# Mutating a minibinder against a NUDIX protein

The target was a NUDIX domain-containing protein from Bacillaceae.

Target sequence: MYVICVQNGKLIVINKNVGRYINRYDLPRVSLEDRESLAVALKREFLVETGFNVEIIKNIGITEFMLATDWRGLTDVHHVAVFYLVKQISGGLIVPEQFEGQDSLGAVWVSEKEISSGKASPLVLKAFEWIKTNGLGLEGNYYSKWKVVKSEKE

Starting minibinder: QPPYRDTRLLVLDGGLYIVFAKDLDGNPLPPVELQMENPPDDFTPAEEEEFFRRMDESLARLARERRRQ

Here is the predicted structure of the unmutated complex.
């Protein structure tokens, strides 16, 4: 489950910190705990990742992504994703605690001009499409390569 | 050499992973369902090894069972 939070033409994104995915912007992701409703899970995890308390505005719908890969014999990854729109009601951006298993360096506001396909996940690109068109089209959901942007470390 | 080929992954929200593959004759095997906490982009090295171990174990078993029938 993914979350779109927009303010003044900017989108909340997460700077990735796990494995081979360093310095790539991704959309905030929410996972369910056992018997947890989507709304409860969203508010709980979004607060942890961003520092924001939010109101859920609507379920935007679903879309799919087909990513060609060469990952230990897997040739394709097909991701079916659900999107929610939220509005910040309080709080402020935080830097999450860093520990083994933490995948986030923190949330930031970005404009579409500040991102590119090599620096943003397909989910971020789809979020900006929705902001512009109020729709989740199927075009542009097919990617020939799944690439990792390397660390800025010198 | 594994007794299956052409593996593909479907990721659904909630951590449900569905793996599709074919036997060596090119016929579809029954899909394998796995539950993973993180999406593939967020796998730790240990999670990656666990995913591929479970995938191979399940697909190899299904391919062997097909040949016995």
């Amino acid at each position: 489950m993914y979350v779109i939070c927009v303010q003044n033409g900017k989108l909340i994104v997460i700077n990735k910190n796990v494995g081979r995915y360093i310095n790539r912007y991704d959309l905030p992701r929410v996972s369910l705990e056992d018997r947890e409703s989507l709304a409860v899970a969203l508010k709980r995890e979004f607060l942890v990742e961003t520092g924001f308390n939010v109101e859920i505005i609507k379920n935007i719908g679903i879309t799919e992504f087909m990513l060609a890969t060469d990952w230990r014999g897997l040739t394709d990854v097909h991701h079916v994703a659900v999107f929610y729109l939220v509005k910040q009601i309080s709080g402020g951006l935080i830097v999450p605690e860093q520990f083994e298993g933490q995948d986030s360096l923190g949330a930031v506001w970005v404009s579409e001009k500040e991102i590119s396909s090599g620096k943003a996940s397909p989910l971020v690109l789809k979020a900006f499409e929705w902001i512009k068109t109020n729709g989740l089209g199927l075009e542009g959901n097919y990617y020939s390569k799944w690439k990792v942007v390397k660390s800025e470390k010198e | 050499q594994p007794p299956y080929r052409d593996t593909r992954l479907l990721v659904l929200d909630g951590g449900l992973y569905i793996v599709f593959a074919k036997d060596l004759d090119g016929n579809p095997l029954p899909p394998v369902e796995l539950q993973m906490e993180n999406p593939p982009d967020d796998f730790t090295p240990a999670e990656e090894e666990e995913f591929f171990r479970r995938m191979d174990e399940s697909l190899a078993r299904l391919a062997r069972e097909r040949r016995r029938q």

Nothing here was measured in an experiment; all structures and binding effects are computational predictions.

## 1. Y17H

Y17, on the binder's second strand, had no lasting contact with the target. With Y17H in place, the binder was predicted to outperform the starting design, and it became the incumbent. The histidine made no steady contact either, so the interface did not explain the gain.

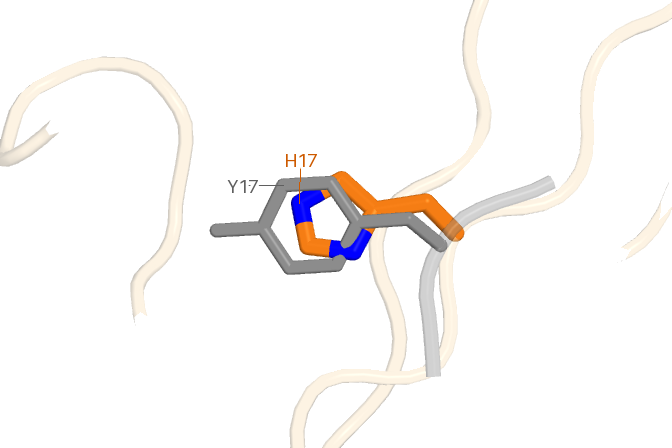
Y17H, with the old side chain gray and the new one orange; target residues, blue in close-ups, are too distant to appear here. Each close-up shows one of several predicted models, with close polar atoms joined by dashes; only those that persist from model to model count as bonds in the text.

## 2. R8I/L10E

On the binder's first strand, R8 lay against target D76 and L10 against target H78. For the R8I/L10E variant, predicted affinity fell sharply relative to the incumbent. The binder could no longer be placed reliably on the target. Losing a positive charge and adding a negative one near an aspartate may have been costly, though neither change was isolated.

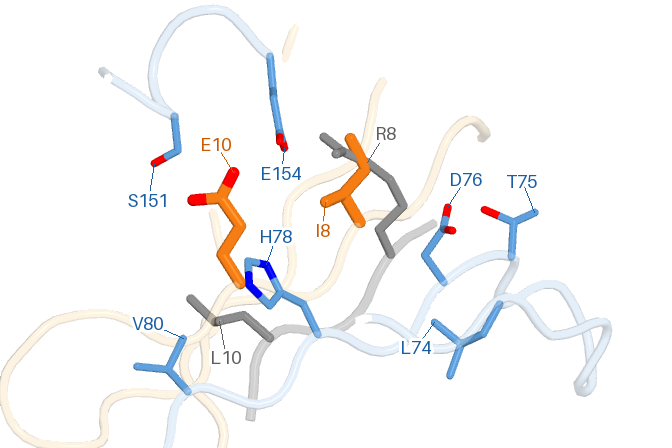
R8I/L10E laid onto the earlier pose, with target residues including D76, H78 and V80.

## 3. R8I/E37Q

Binder R8 rested on target D76, while E37, in a binder loop, only grazed target R29. R8I/E37Q was predicted to leave the design less able to bind. The isoleucine still met D76, and the glutamine still grazed R29. Each mutation removed a charge near an opposite one on the target, so weaker electrostatic attraction was a plausible cause.

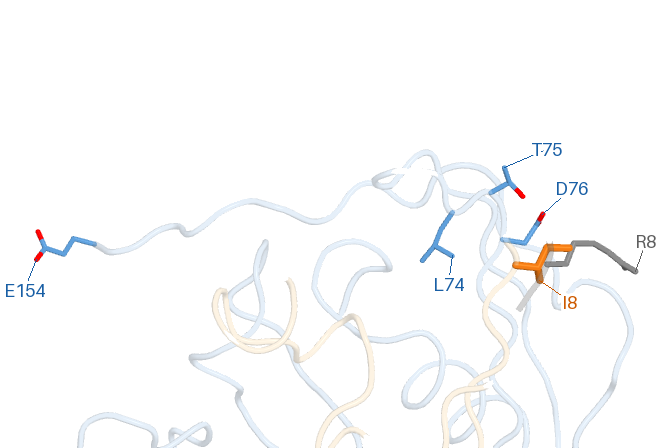
R8I beside target L74, T75, D76 and E154.

## 4. R8K/P28W

This candidate changed binder R8, next to target D76, and P28, a binder loop residue with no steady target contact. The binder with R8K/P28W was expected to bind less avidly than the incumbent.

The lysine formed a salt bridge with target D76 and a hydrogen bond to target T75, while the tryptophan found no partner. Binder E37 and D42 gained polar contacts, but binder T7 lost its hydrogen bond to the backbone of target G73. These mixed changes did not clearly explain the decline.

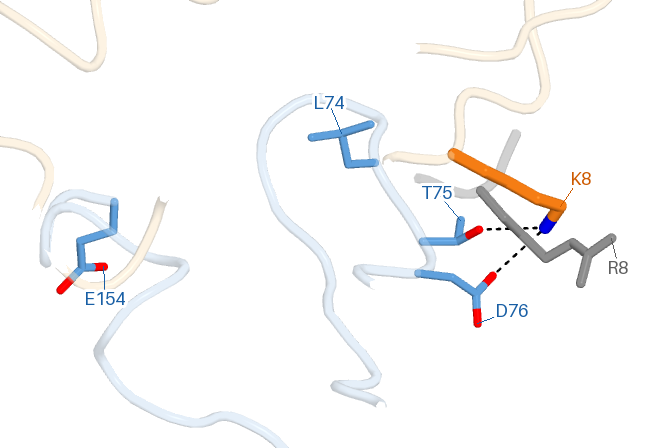
R8K with target L74, T75, D76 and E154.

## 5. L10E/L12Q

L10 and L12 shared one face of the binder's first strand, touching target H78 and V80 respectively. In the L10E/L12Q variant, modelled recognition of the target was far poorer, and no dependable binding arrangement emerged. Polar side chains probably made poor substitutes for leucine against a histidine ring and a valine. Both candidates containing L10E had fared badly, casting suspicion on that glutamate without isolating it.

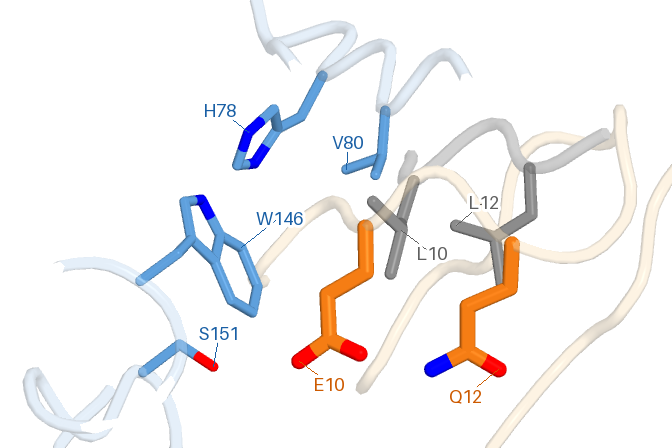
L10E/L12Q laid onto the earlier pose, with target H78, V80, W146 and S151.

## 6. F52N

F52, on the binder's helix, nestled against W71, R72 and L74 in a target loop. Against the target, the F52N variant was predicted to perform far worse than the incumbent.

The asparagine only brushed W71 and R72, the binder shifted, and its E48 and E49 both lost salt bridges to target R72. The large nonpolar ring apparently anchored the helix and held those glutamates in position, a job that a small amide could not do.

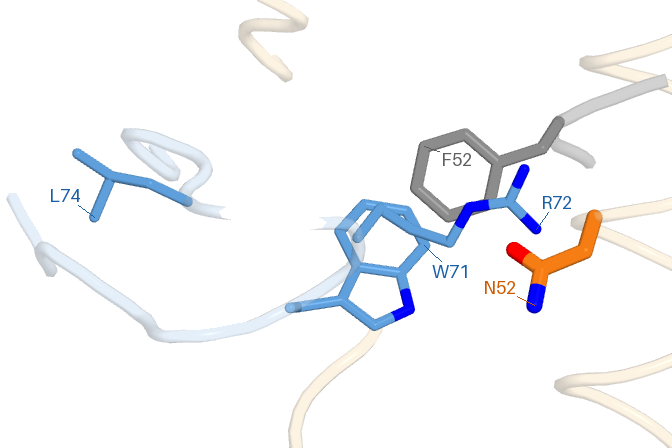
F52N with target W71, R72 and L74.

## 7. L12M/E48P

Binder L12 touched target V80. On the binder's helix, E48 leaned on target W71, hydrogen-bonded to it and formed a salt bridge with target R72. With L12M/E48P in place, the binder roughly matched the incumbent in predicted binding, and the pair was not kept.

Methionine still touched V80, and proline met W71 without the polar bonds. The binder shifted, its P40 and F43 leaving W71, while its T7, G14 and E37 gained bonds to target L74, L32 and R29 respectively. Gains and losses may have cancelled.

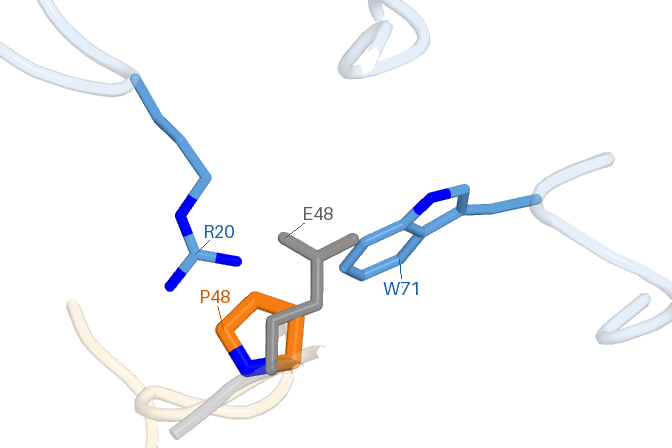
E48P with target R20 and W71, the old binder laid onto the new pose.

## 8. F51Y

F51, on the binder's helix, made only glancing contact with target L74. For the F51Y variant, computed affinity fell relative to the incumbent. The tyrosine had no steady target contact. Its added hydroxyl may have suited the surroundings poorly, but so small a contact change offered little explanation.

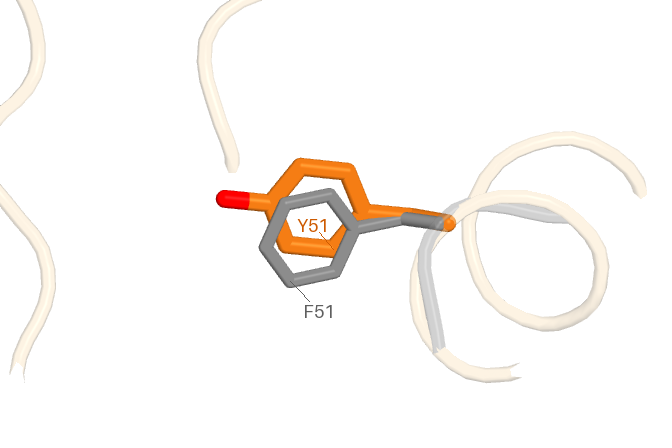
F51Y, with the old binder laid onto the new pose and no target residue near enough to draw.

## 9. R8L/V11S

Binder R8 adjoined target D76. Further along the strand, V11 rested on target H79 and made backbone hydrogen bonds with target H78 and V80. R8L/V11S was predicted to leave the design much less able to bind.

No trustworthy placement on the target remained. Serine has less nonpolar surface than valine and favors strands less, so it may have undermined the strand pairing, although losing the arginine could also have contributed.

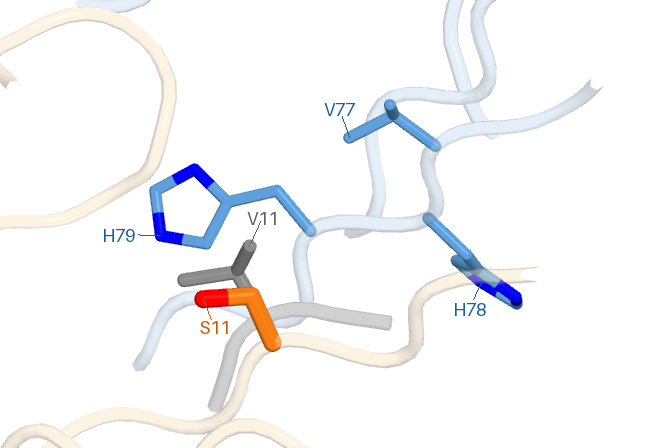
V11S with target V77, H78 and H79.

## 10. L9F/D13G

Binder L9 fitted against target L74 and V77, its backbone paired with target D76 and H78. Just past the strand, binder D13 touched target M1 and V82 and hydrogen-bonded to the M1 backbone. The binder with L9F/D13G was expected to bind far less avidly than the incumbent.

Its position on the target became uncertain. Phenylalanine may have crowded the leucine's site, while glycine removed a hydrogen-bonding side chain and probably loosened the loop.

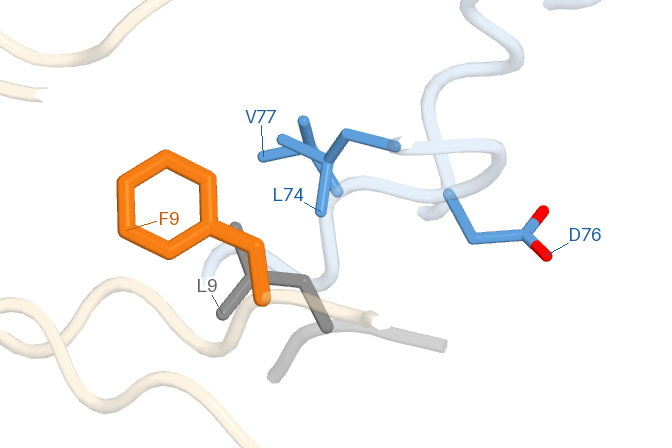
L9F with target L74, D76 and V77.

## 11. M55W

M55, on the binder's helix, lightly touched target L74. In the M55W variant, predicted recognition of the target was poorer. The tryptophan skimmed target R72 instead, and binder D42 gained a salt bridge with target R24. The extra bulk seemed to buy no useful packing, though the contacts left the decline unexplained.

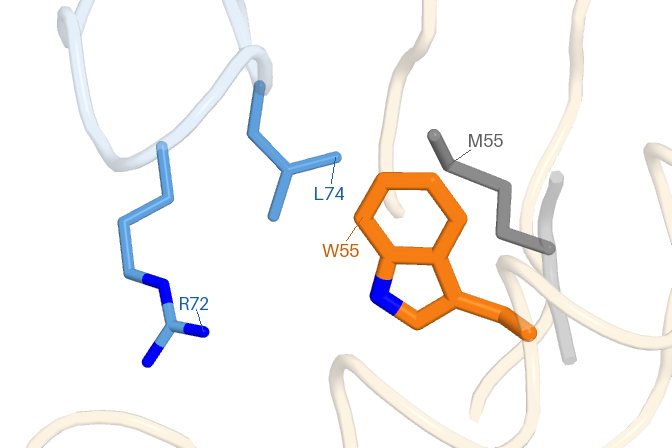
M55W with target R72 and L74.

## 12. T7I/L9Q

Just before the binder's first strand, T7 hydrogen-bonded to target G73 and T75, while binder L9 lay against target L74 and V77. The T7I/L9Q variant performed worse than the incumbent in the predictions.

Backbone pairing survived, but isoleucine traded the bond to G73 for packing against G73 and L74. Glutamine kept the leucine's neighbors, putting a polar amide beside two nonpolar side chains. Either that mismatch or the lost bond could have been responsible.

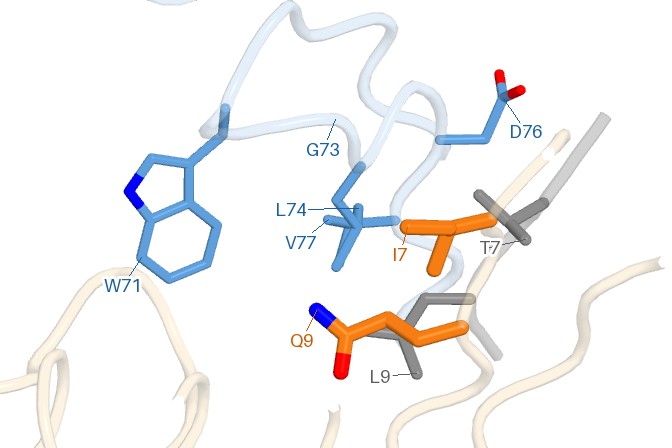
T7I/L9Q with target W71, G73, L74, D76 and V77.

## 13. L12A

Binder L12 sat against target V80. With L12A in place, the binder about equalled the incumbent in modelled binding, and the leucine was retained. Alanine scarcely reached V80, suggesting that a large side chain here contributed little.

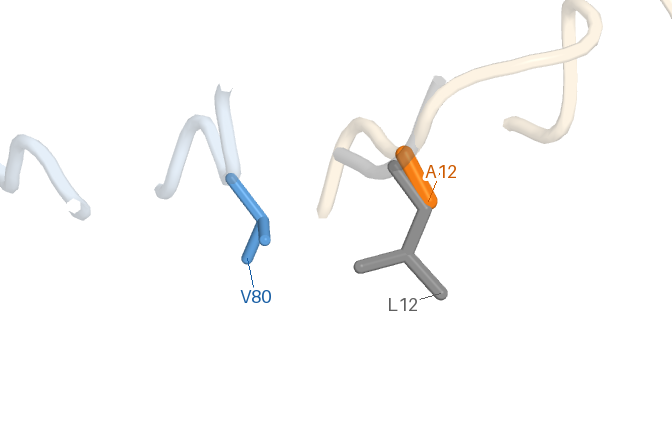
L12A with target V80.

## 14. V11Y/E37Q

Binder V11 contacted target H79 from within the paired strand, and binder E37 grazed target R29. For the V11Y/E37Q variant, predicted affinity rose, and both mutations joined Y17H in the incumbent.

Tyrosine preserved the backbone bonds and the H79 contact, while glutamine settled against target S31. Binder D13 gave up packing against target V82 but gained contact with target Y2 and hydrogen bonds to target H79 and V80. An aromatic ring beside the histidine and a better secured strand end may both have helped, but neither mutation was tested alone.

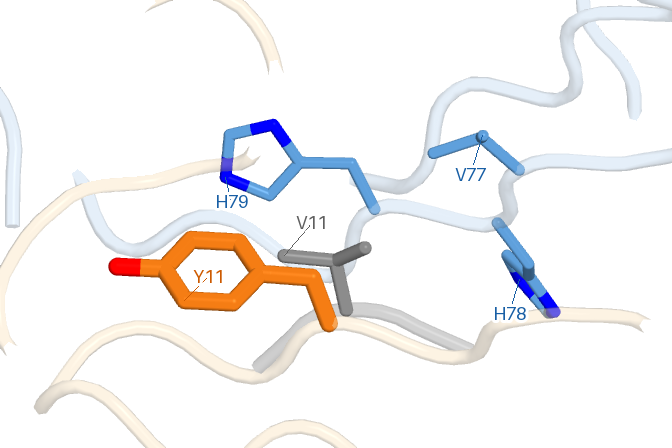
V11Y with target V77, H78 and H79.

## 15. N38K/D41N

In the binder loop before the helix, N38 hydrogen-bonded to target R29, and D41 just reached target R24. N38K/D41N was predicted to leave the design better able to bind, and both mutations were carried forward.

Lysine hydrogen-bonded to the backbone of target G101. Asparagine lay against target Y21 and made a backbone hydrogen bond with target R20. Binder Q37 also gained a bond to target S31, though binder L9 lost touch with target V77. A less negative loop probably suited this region, which included the acidic target residues D26 and D103.

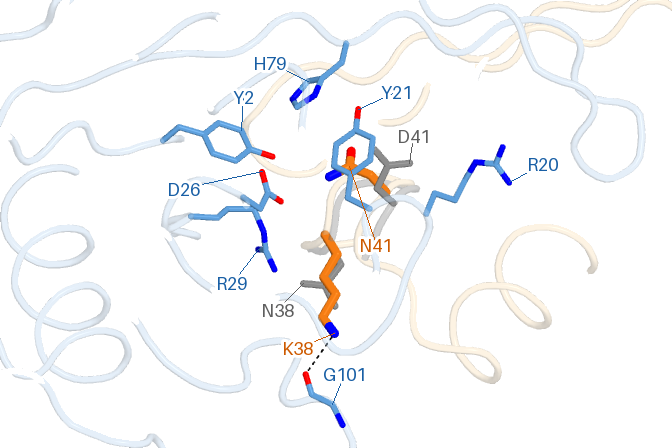
N38K/D41N with target residues including R20, Y21, D26, R29 and G101.

## 16. L10V/K22E

Binder L10 rested on target H78, while K22, in a binder loop, had no lasting target contact. The binder with L10V/K22E was expected to bind less avidly than the incumbent.

Valine still touched H78 and the glutamate found no target partner. Binder K38 lost its bond to target G101, although binder D42 no longer sat close to the like-charged target D103. The lost bond, the shorter side chain or the added negative charge might each have mattered.

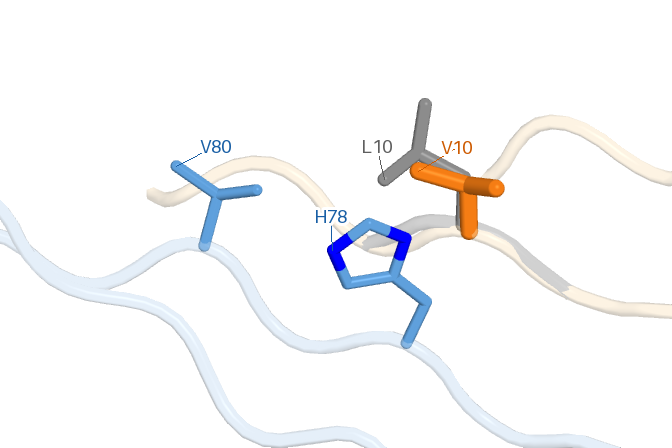
L10V with target H78 and V80.

## What the predictions favored

The best design was candidate 15, carrying V11Y/Y17H/E37Q/N38K/D41N. It was predicted to bind far better than the start, with a confidently modelled interface.

Final sequence: QPPYRDTRLLYLDGGLHIVFAKDLDGNPLPPVELQMQKPPNDFTPAEEEEFFRRMDESLARLARERRRQ

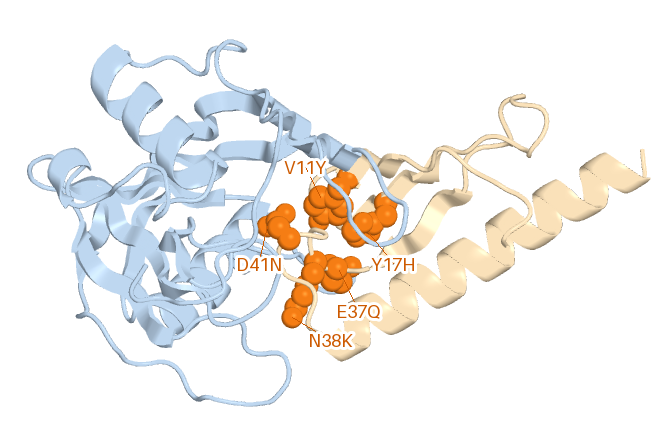
The final complex, with the target pale blue, the binder pale orange and side chains that differ from the start as orange spheres.

The predictions favored a binder strand paired with target residues 76 to 80. On the binder, that meant leucines at 9 and 10, a strand-friendly residue such as tyrosine at 11, and hydrogen-bonding T7 and D13 at the ends. Position 12 tolerated alanine. Every candidate that replaced R8, or put glutamine, glutamate or serine within positions 9 to 11, lost ground, though each carried a second mutation.

On the binder's helix, the clearest preference was for a large nonpolar residue, F52, against target W71, R72 and L74, with E48 and E49 supplying salt bridges. A small polar residue at 52 was the change to avoid, and enlarging 51 or 55 also hurt. In the preceding loop, the predictions favored less negative charge, with binder Q37, K38 and N41 hydrogen-bonding to the target's loops.